# Fitting a minibinder to a PRC-barrel protein

The binder covers a patch of strands and loops on a PRC-barrel domain-containing protein from Actinomycetota. This surface mixes hydrophobic side chains, exposed backbone and a few charges, and the binder meets it with two helices and a loop. All structures and binding effects here are computed, and none is measured.

Target sequence: MLFSKSRKHKVVSTGTAETVARVKGFVVDPATRHVVALMVRKSKQGDTLPWTRISGFGPDAVTVADEAAIGPADEPIAALSGKSNTMLKKQAISSFGDHIGTVTDVAFDGDTGAIQSVLVDGEPVPADRLLGVGSYAVVLEAEPTP

Starting binder: SKKSPKEKKAENLEEFLKELREVAEKEGIKFDQEKFIRQLLSEIETKDSVPFEGPSGKSIRIPLKKLFADDVSDEEFQKALKEVLEAIKKN

Folding the sequences together gives this model.
Amino acid sequence: MLFSKSRKHKVVSTGTAETVARVKGFVVDPATRHVVALMVRKSKQGDTLPWTRISGFGPDAVTVADEAAIGPADEPIAALSGKSNTMLKKQAISSFGDHIGTVTDVAFDGDTGAIQSVLVDGEPVPADRLLGVGSYAVVLEAEPTP
Amino acid sequence: SKKSPKEKKAENLEEFLKELREVAEKEGIKFDQEKFIRQLLSEIETKDSVPFEGPSGKSIRIPLKKLFADDVSDEEFQKALKEVLEAIKKN
Repeated sequence: MLFSKSRKHKVVSTGTAETVARVKGFVVDPATRHVVALMVRKSKQGDTLPWTRISGFGPDAVTVADEAAIGPADEPIAALSGKSNTMLKKQAISSFGDHIGTVTDVAFDGDTGAIQSVLVDGEPVPADRLLGVGSYAVVLEAEPTP
Repeated sequence: SKKSPKEKKAENLEEFLKELREVAEKEGIKFDQEKFIRQLLSEIETKDSVPFEGPSGKSIRIPLKKLFADDVSDEEFQKALKEVLEAIKKN
């Protein structure tokens, strides 16, 4: 699944069959290389949906058991949330300090939240090269030139 | 006329990583690159410094605000960078 195609997904409560929010963005933990939460909008419960509270992440919608899955960010997620909201369009820098390009998308597993690749100027970079996400740049492990 | 704070921070980060890599190669210094970079980016906005652990086992404190704060001049950056690189060379 891609961040760019998963933004604006409805968040649907399976208990009520109602749309309770919309996906705004993604919170990534670069140490585990996983999506750990979704940022959401149009919910009075809060702006954060922890990954562990998601019932399903489908091609058209995200499901939760009820609206209470959405709330304010807990401490670990709050520490990460400002960085991951802006992964798209960030500069990508190599661990050697070379400019690589711009993050144009992120691919992830909809079942586990595992990051599969970071797309830099449309080219996939394997997730195991993701070293860090900062407020102004993403750092990827440098590879030797052929 | 002025670069944005984000652009300047990114340029300073690029130069810091380039110079660190060059010193490490020239001096034969080995370090846990993934651990250091992850900690650096995680703490760059919130902490005063992060540790750099060289081969001697001693840690050097990287002064995050002197290198990466919004108001760091080019002269302040270059001075702090030079001091850090010299400390790294000496362990």

Each candidate makes replacements in the current lead, which at first is the starting binder.

## Candidate 1

In the binder's first helix, Glu14 touches target Ile93 and Gly97, and Arg21 touches target Phe96. Does Glu14→Trp with Arg21→Tyr help or hurt predicted binding?

It hurts badly. No reliable complex emerges, perhaps because rigid rings fit poorly where flexible chains lay.

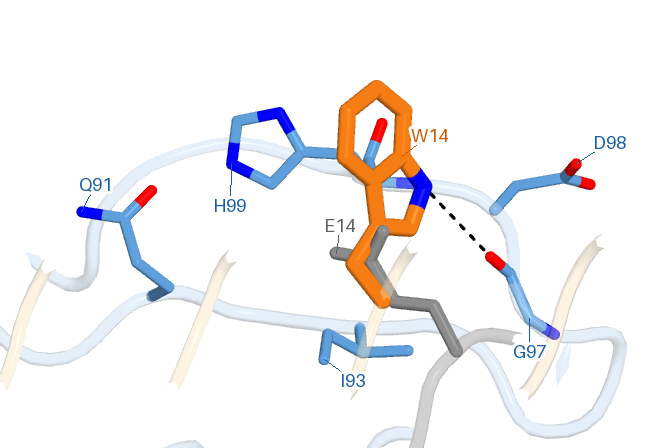
Glu14→Trp near target Ile93, Gly97 and His99, with the old side chain gray, the new one orange and the target blue. Each close-up shows one of several predicted models, with close polar atoms joined by dashes; some don't hold up in repeat predictions, and the text doesn't count them.

## Candidate 2

Binder Gln78, in the fourth helix, makes no lasting target contact. Would a colleague be right to expect poorer binding from Gln78→Met?

No, predicted binding is comparable, and the lead stays. Methionine also makes no lasting contact, which probably explains the indifference.

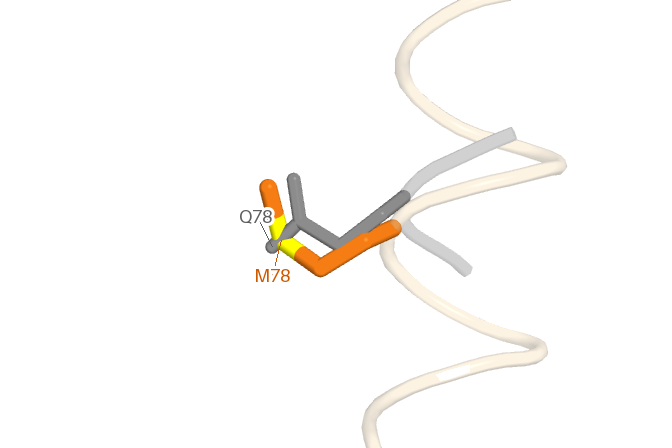
Gln78→Met, with no target residue close enough to draw.

## Candidate 3

Binder Ile37, in the second helix, rests on target Ser95, Leu131 and Val139. Would Ile37→Glu loosen the modelled grip?

Yes, drastically, leaving no trustworthy pose. Burying a charge against leucine and valine is probably too costly.

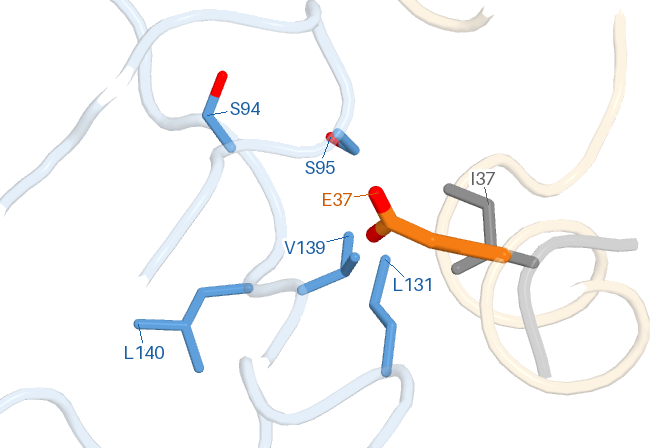
Ile37→Glu laid onto the earlier pose, near target Ser95, Leu131 and Val139.

## Candidate 4

Binder Ala10 and Leu13 touch target Tyr136, while binder Leu17 touches target Gly97. Do Ala10→Leu, Leu13→Phe and Leu17→Lys leave the target bound more firmly?

No, far less firmly, according to the prediction, and the placement is uncertain. Crowding or a buried lysine could be responsible, but the replacements cannot be separated.

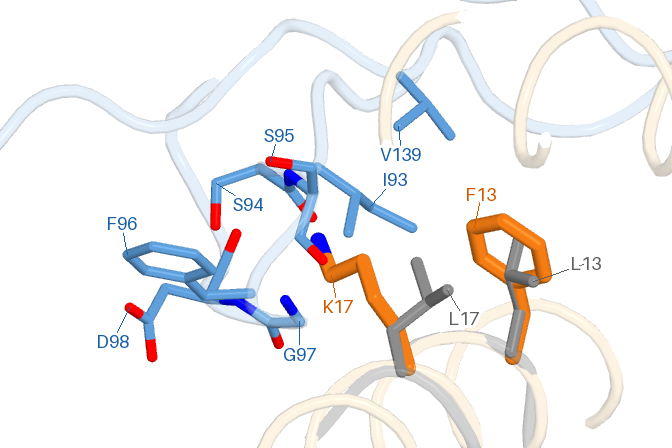
Leu17→Lys and Leu13→Phe laid onto the earlier pose, near target Ile93, Gly97 and Val139.

## Candidate 5

Binder Leu13 meets target Tyr136, Lys18 meets target Gly97, and Ile37 meets target Ser95, Leu131 and Val139. Is predicted binding better after Leu13→Lys, Lys18→Pro and Ile37→Met, or not?

It is much worse, with no dependable pose. Proline may disrupt the first helix, and lysine puts a charge at a hydrophobic contact.

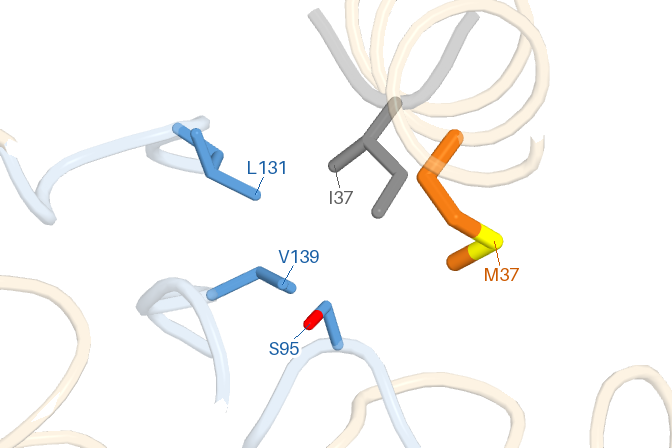
Ile37→Met laid onto the earlier pose, near target Ser95, Leu131 and Val139.

## Candidate 6

Binder Lys18 borders target Gly97, and Leu41, in the second helix, lies on target Gly132, Val133 and Val139. Is binding lost with Lys18→Ala and Leu41→Phe?

Yes, predicted binding declines steeply, and no convincing complex forms. The ring may be too bulky, though shortening Lys18 could also matter.

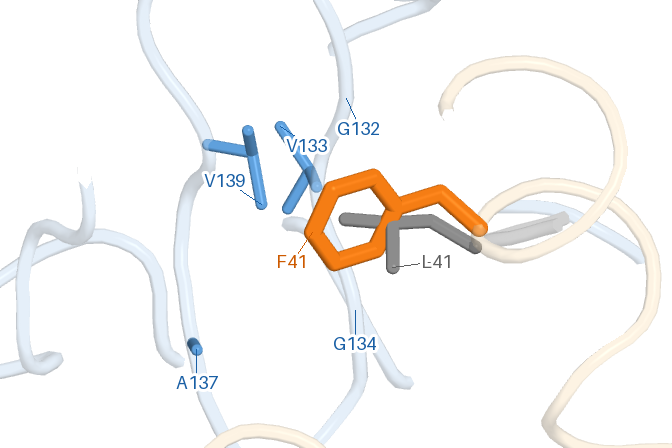
Leu41→Phe laid onto the earlier pose, near target Gly132, Val133 and Val139.

## Candidate 7

Binder Gln33, in the second helix, hydrogen-bonds to target Ser95. Does Gln33→Arg help or hurt?

Neither, in the model, so the lead stands. The arginine gives up that bond and leans on target Phe96, possibly an even trade.

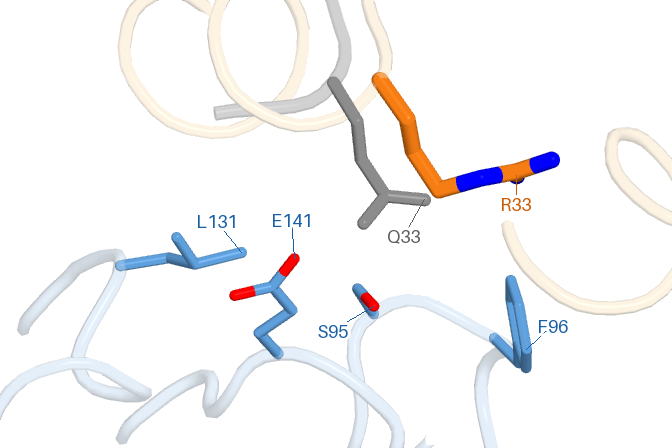
Gln33→Arg near target Ser95 and Phe96.

## Candidate 8

Binder Ala10 touches target Tyr136, and the binder's loop residue Glu45 hydrogen-bonds to target Ser135. Is it true that Ala10→Leu with Glu45→Asp binds more poorly?

No, it is predicted to bind more strongly and becomes the current lead. Leu10 reaches target Gln91 and Ile93 as well as Tyr136, while Asp45 keeps the hydrogen bond. Broader packing is the likely benefit, though neither replacement is tested alone. Leucine's presence here suggests that candidate 4 suffered from its other replacements.

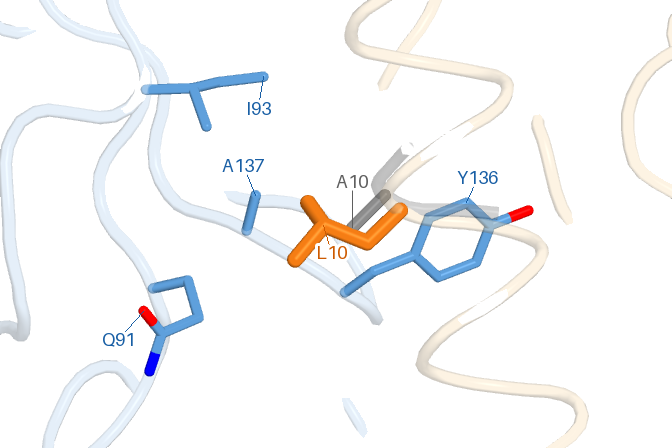
Ala10→Leu near target Gln91, Ile93 and Tyr136.

## Candidate 9

Binder Leu10 covers target Gln91, Ile93 and Tyr136, while Leu17 grazes the target from Ile93 to Gly97. Would Leu10→Ile with Leu17→Phe lose grip?

Yes, the computed grip loosens. Ile10 adds target His99 and Phe17 settles on target Gly97, but the pose shifts. Binder Leu13 and Glu14 leave target Ile93, and Arg21 leaves target Phe96, losses that may outweigh the gains.

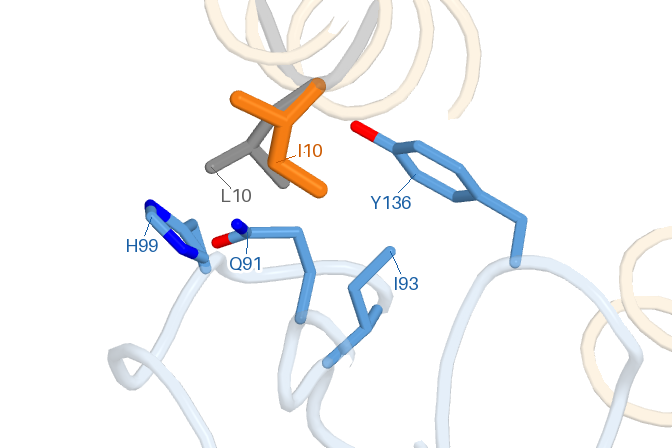
Leu10→Ile near target Gln91, Ile93, His99 and Tyr136, with the old binder laid onto the new pose.

## Candidate 10

Binder Lys18 brushes target Phe96 and Gly97, and Ile44, in the binder's loop, rests on target Tyr136. Do Lys18→Met and Ile44→Met give a firmer hold?

No, the predicted hold is weaker. Both methionines keep the old neighbors, so the contacts do not explain the decline.

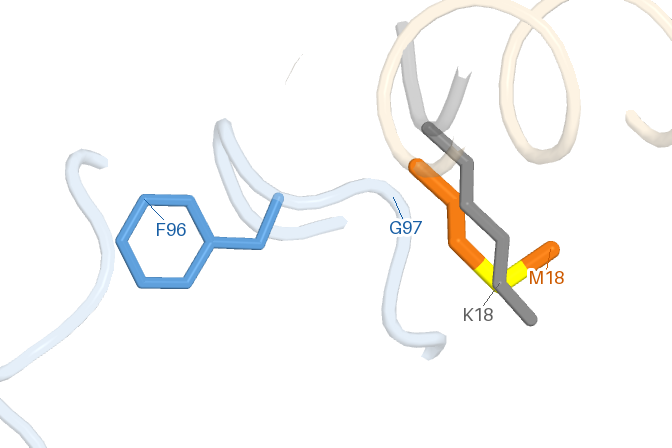
Lys18→Met near target Phe96 and Gly97.

## Candidate 11

Binder Lys18 again only brushes the target, while Arg38, in the second helix, touches target Ala31. Is binding better after Lys18→His and Arg38→Lys, or not?

It is predicted to be worse. His18 forms a backbone-to-backbone hydrogen bond with target Phe96, but Lys38 leaves Ala31 and sits near target Arg33, where like charges may repel.

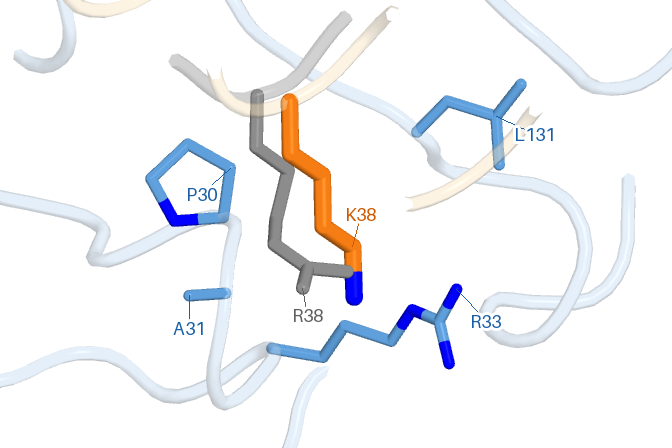
Arg38→Lys near target Ala31 and Arg33.

## Candidate 12

Binder Leu41 lies across target Gly132, Val133, Gly134 and Val139. Is binding lost with Leu41→Met?

No, predicted binding improves, and this becomes the current lead. Met41 exchanges target Val133 for Ala137, while binder Leu17 and Lys18 settle against target Gly97. An unbranched, flexible chain probably follows this glycine-rich surface better than leucine or phenylalanine can.

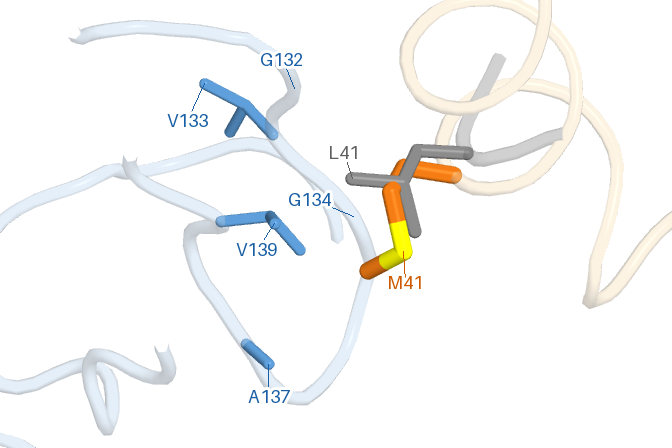
Leu41→Met near target Gly132, Gly134, Ala137 and Val139.

## Candidate 13

Binder Ile37 still rests on target Ser95, Leu131 and Val139. Does Ile37→Val help or hurt?

Neither, by prediction, so isoleucine stays. Valine loses Ser95 but keeps Leu131 and Val139, suggesting that the hydrophobic contacts matter most.

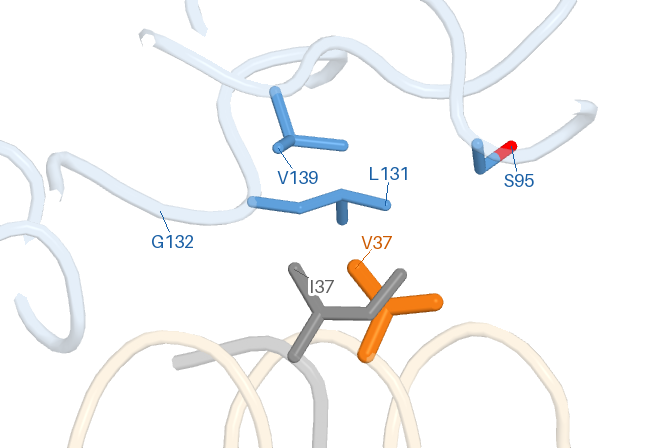
Ile37→Val near target Ser95, Leu131 and Val139.

## Candidate 14

Binder Lys6, in the first helix, touches target Tyr136, and Glu14 touches target Ile93 and Gly97. Is a colleague right to expect weaker binding from Lys6→Tyr with Glu14→Pro?

Yes, the prediction agrees. Tyr6 adds target Ser135 and Pro14 adds target His99, but binder Leu10 and Leu13 lose target Ile93, and Leu17 loses target Gly97. Proline may distort the helix that carries them.

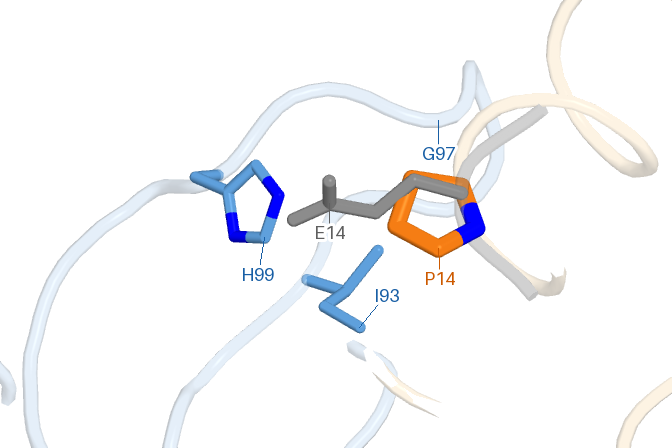
Glu14→Pro near target Ile93, Gly97 and His99.

## Candidate 15

Binder Glu14 touches target Ile93 and Gly97, and Lys18 touches target Gly97 and Asp98. In the second helix, Glu34 rests on target Leu131 and forms a salt bridge with target Arg33. Would Glu14→Met, Lys18→Arg and Glu34→Lys loosen the grip?

No, the modelled grip tightens, making this the current lead. Met14 extends its packing to target His99, Arg18 hydrogen-bonds to the backbone of target Gly97, and Lys34 pairs with target Glu141 in place of Arg33. Hydrophobic cover and well-matched polar partners could each contribute, so none earns sole credit.

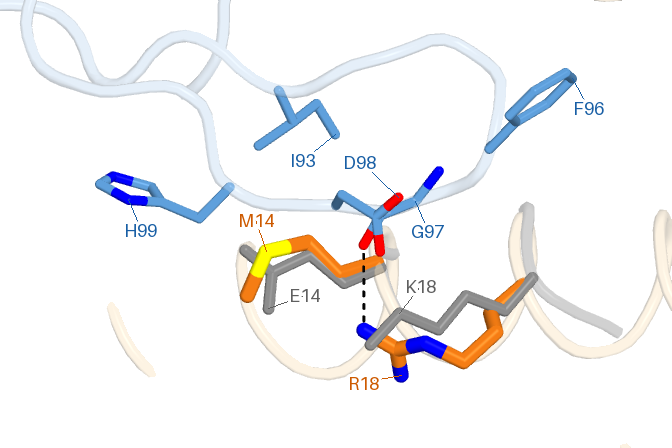
Glu14→Met and Lys18→Arg near target Ile93, Gly97, Asp98 and His99.

## Candidate 16

Binder Lys6 and Lys9 lie against target Tyr136, and Met14 covers target Ile93, Gly97 and His99. Do Lys6→Leu, Lys9→Leu and Met14→Tyr hold the target more firmly?

No, predicted binding is far weaker, and no reliable pose remains. As in candidate 1, a ring at position 14 may be too bulky, although losing the lysines could also hurt.

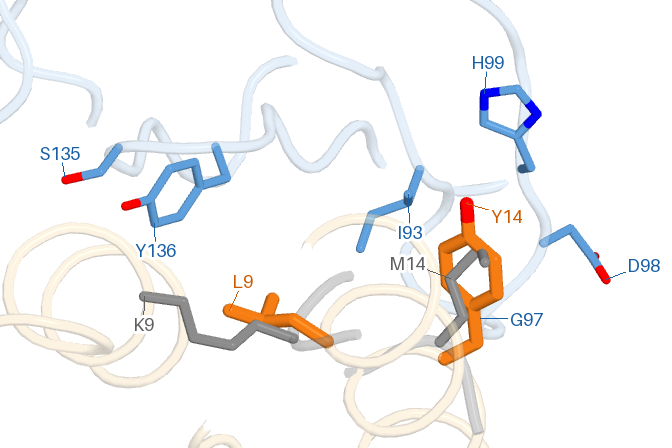
Met14→Tyr and Lys9→Leu near target Ile93, His99 and Tyr136.

## What this target wants

The best design is candidate 15, carrying Ala10→Leu, Glu14→Met, Lys18→Arg, Glu34→Lys, Leu41→Met and Glu45→Asp. It is predicted to bind far better than the starting binder, with a confidently modelled interface.

Final binder: SKKSPKEKKLENLMEFLRELREVAEKEGIKFDQKKFIRQLMSEIDTKDSVPFEGPSGKSIRIPLKKLFADDVSDEEFQKALKEVLEAIKKN

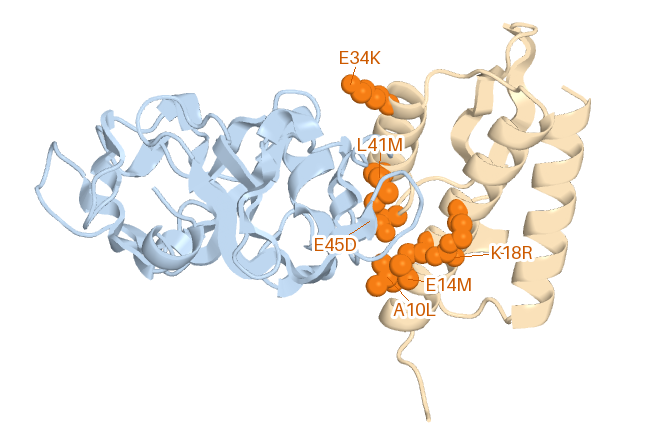
The final complex, with the target pale blue, the binder pale orange and side chains that differ from the start as orange spheres.

The predictions favor non-aromatic hydrophobic side chains at the center of the interface. Binder Leu10, Leu13 and Met14 gather around target Ile93, and Leu17 rests on target Gly97. Binder position 37 takes isoleucine or valine against target Leu131 and Val139, while position 41 prefers methionine over target Gly132 and Val139.

Around this center, the favored design keeps Lys6 and Lys9 on target Tyr136 and Arg21 on target Phe96. Binder Arg18, Gln33 and Asp45 hydrogen-bond to target Gly97, Ser95 and Ser135, respectively, and Lys34 pairs with target Glu141. Binder position 33 also tolerates arginine.

The clearest thing to avoid is a negative charge at binder position 37. The predictions also disfavor proline in the first helix, lysine at 13 or 17, and aromatic rings at 13, 14, 17 or 41, though each of these appears only alongside other replacements.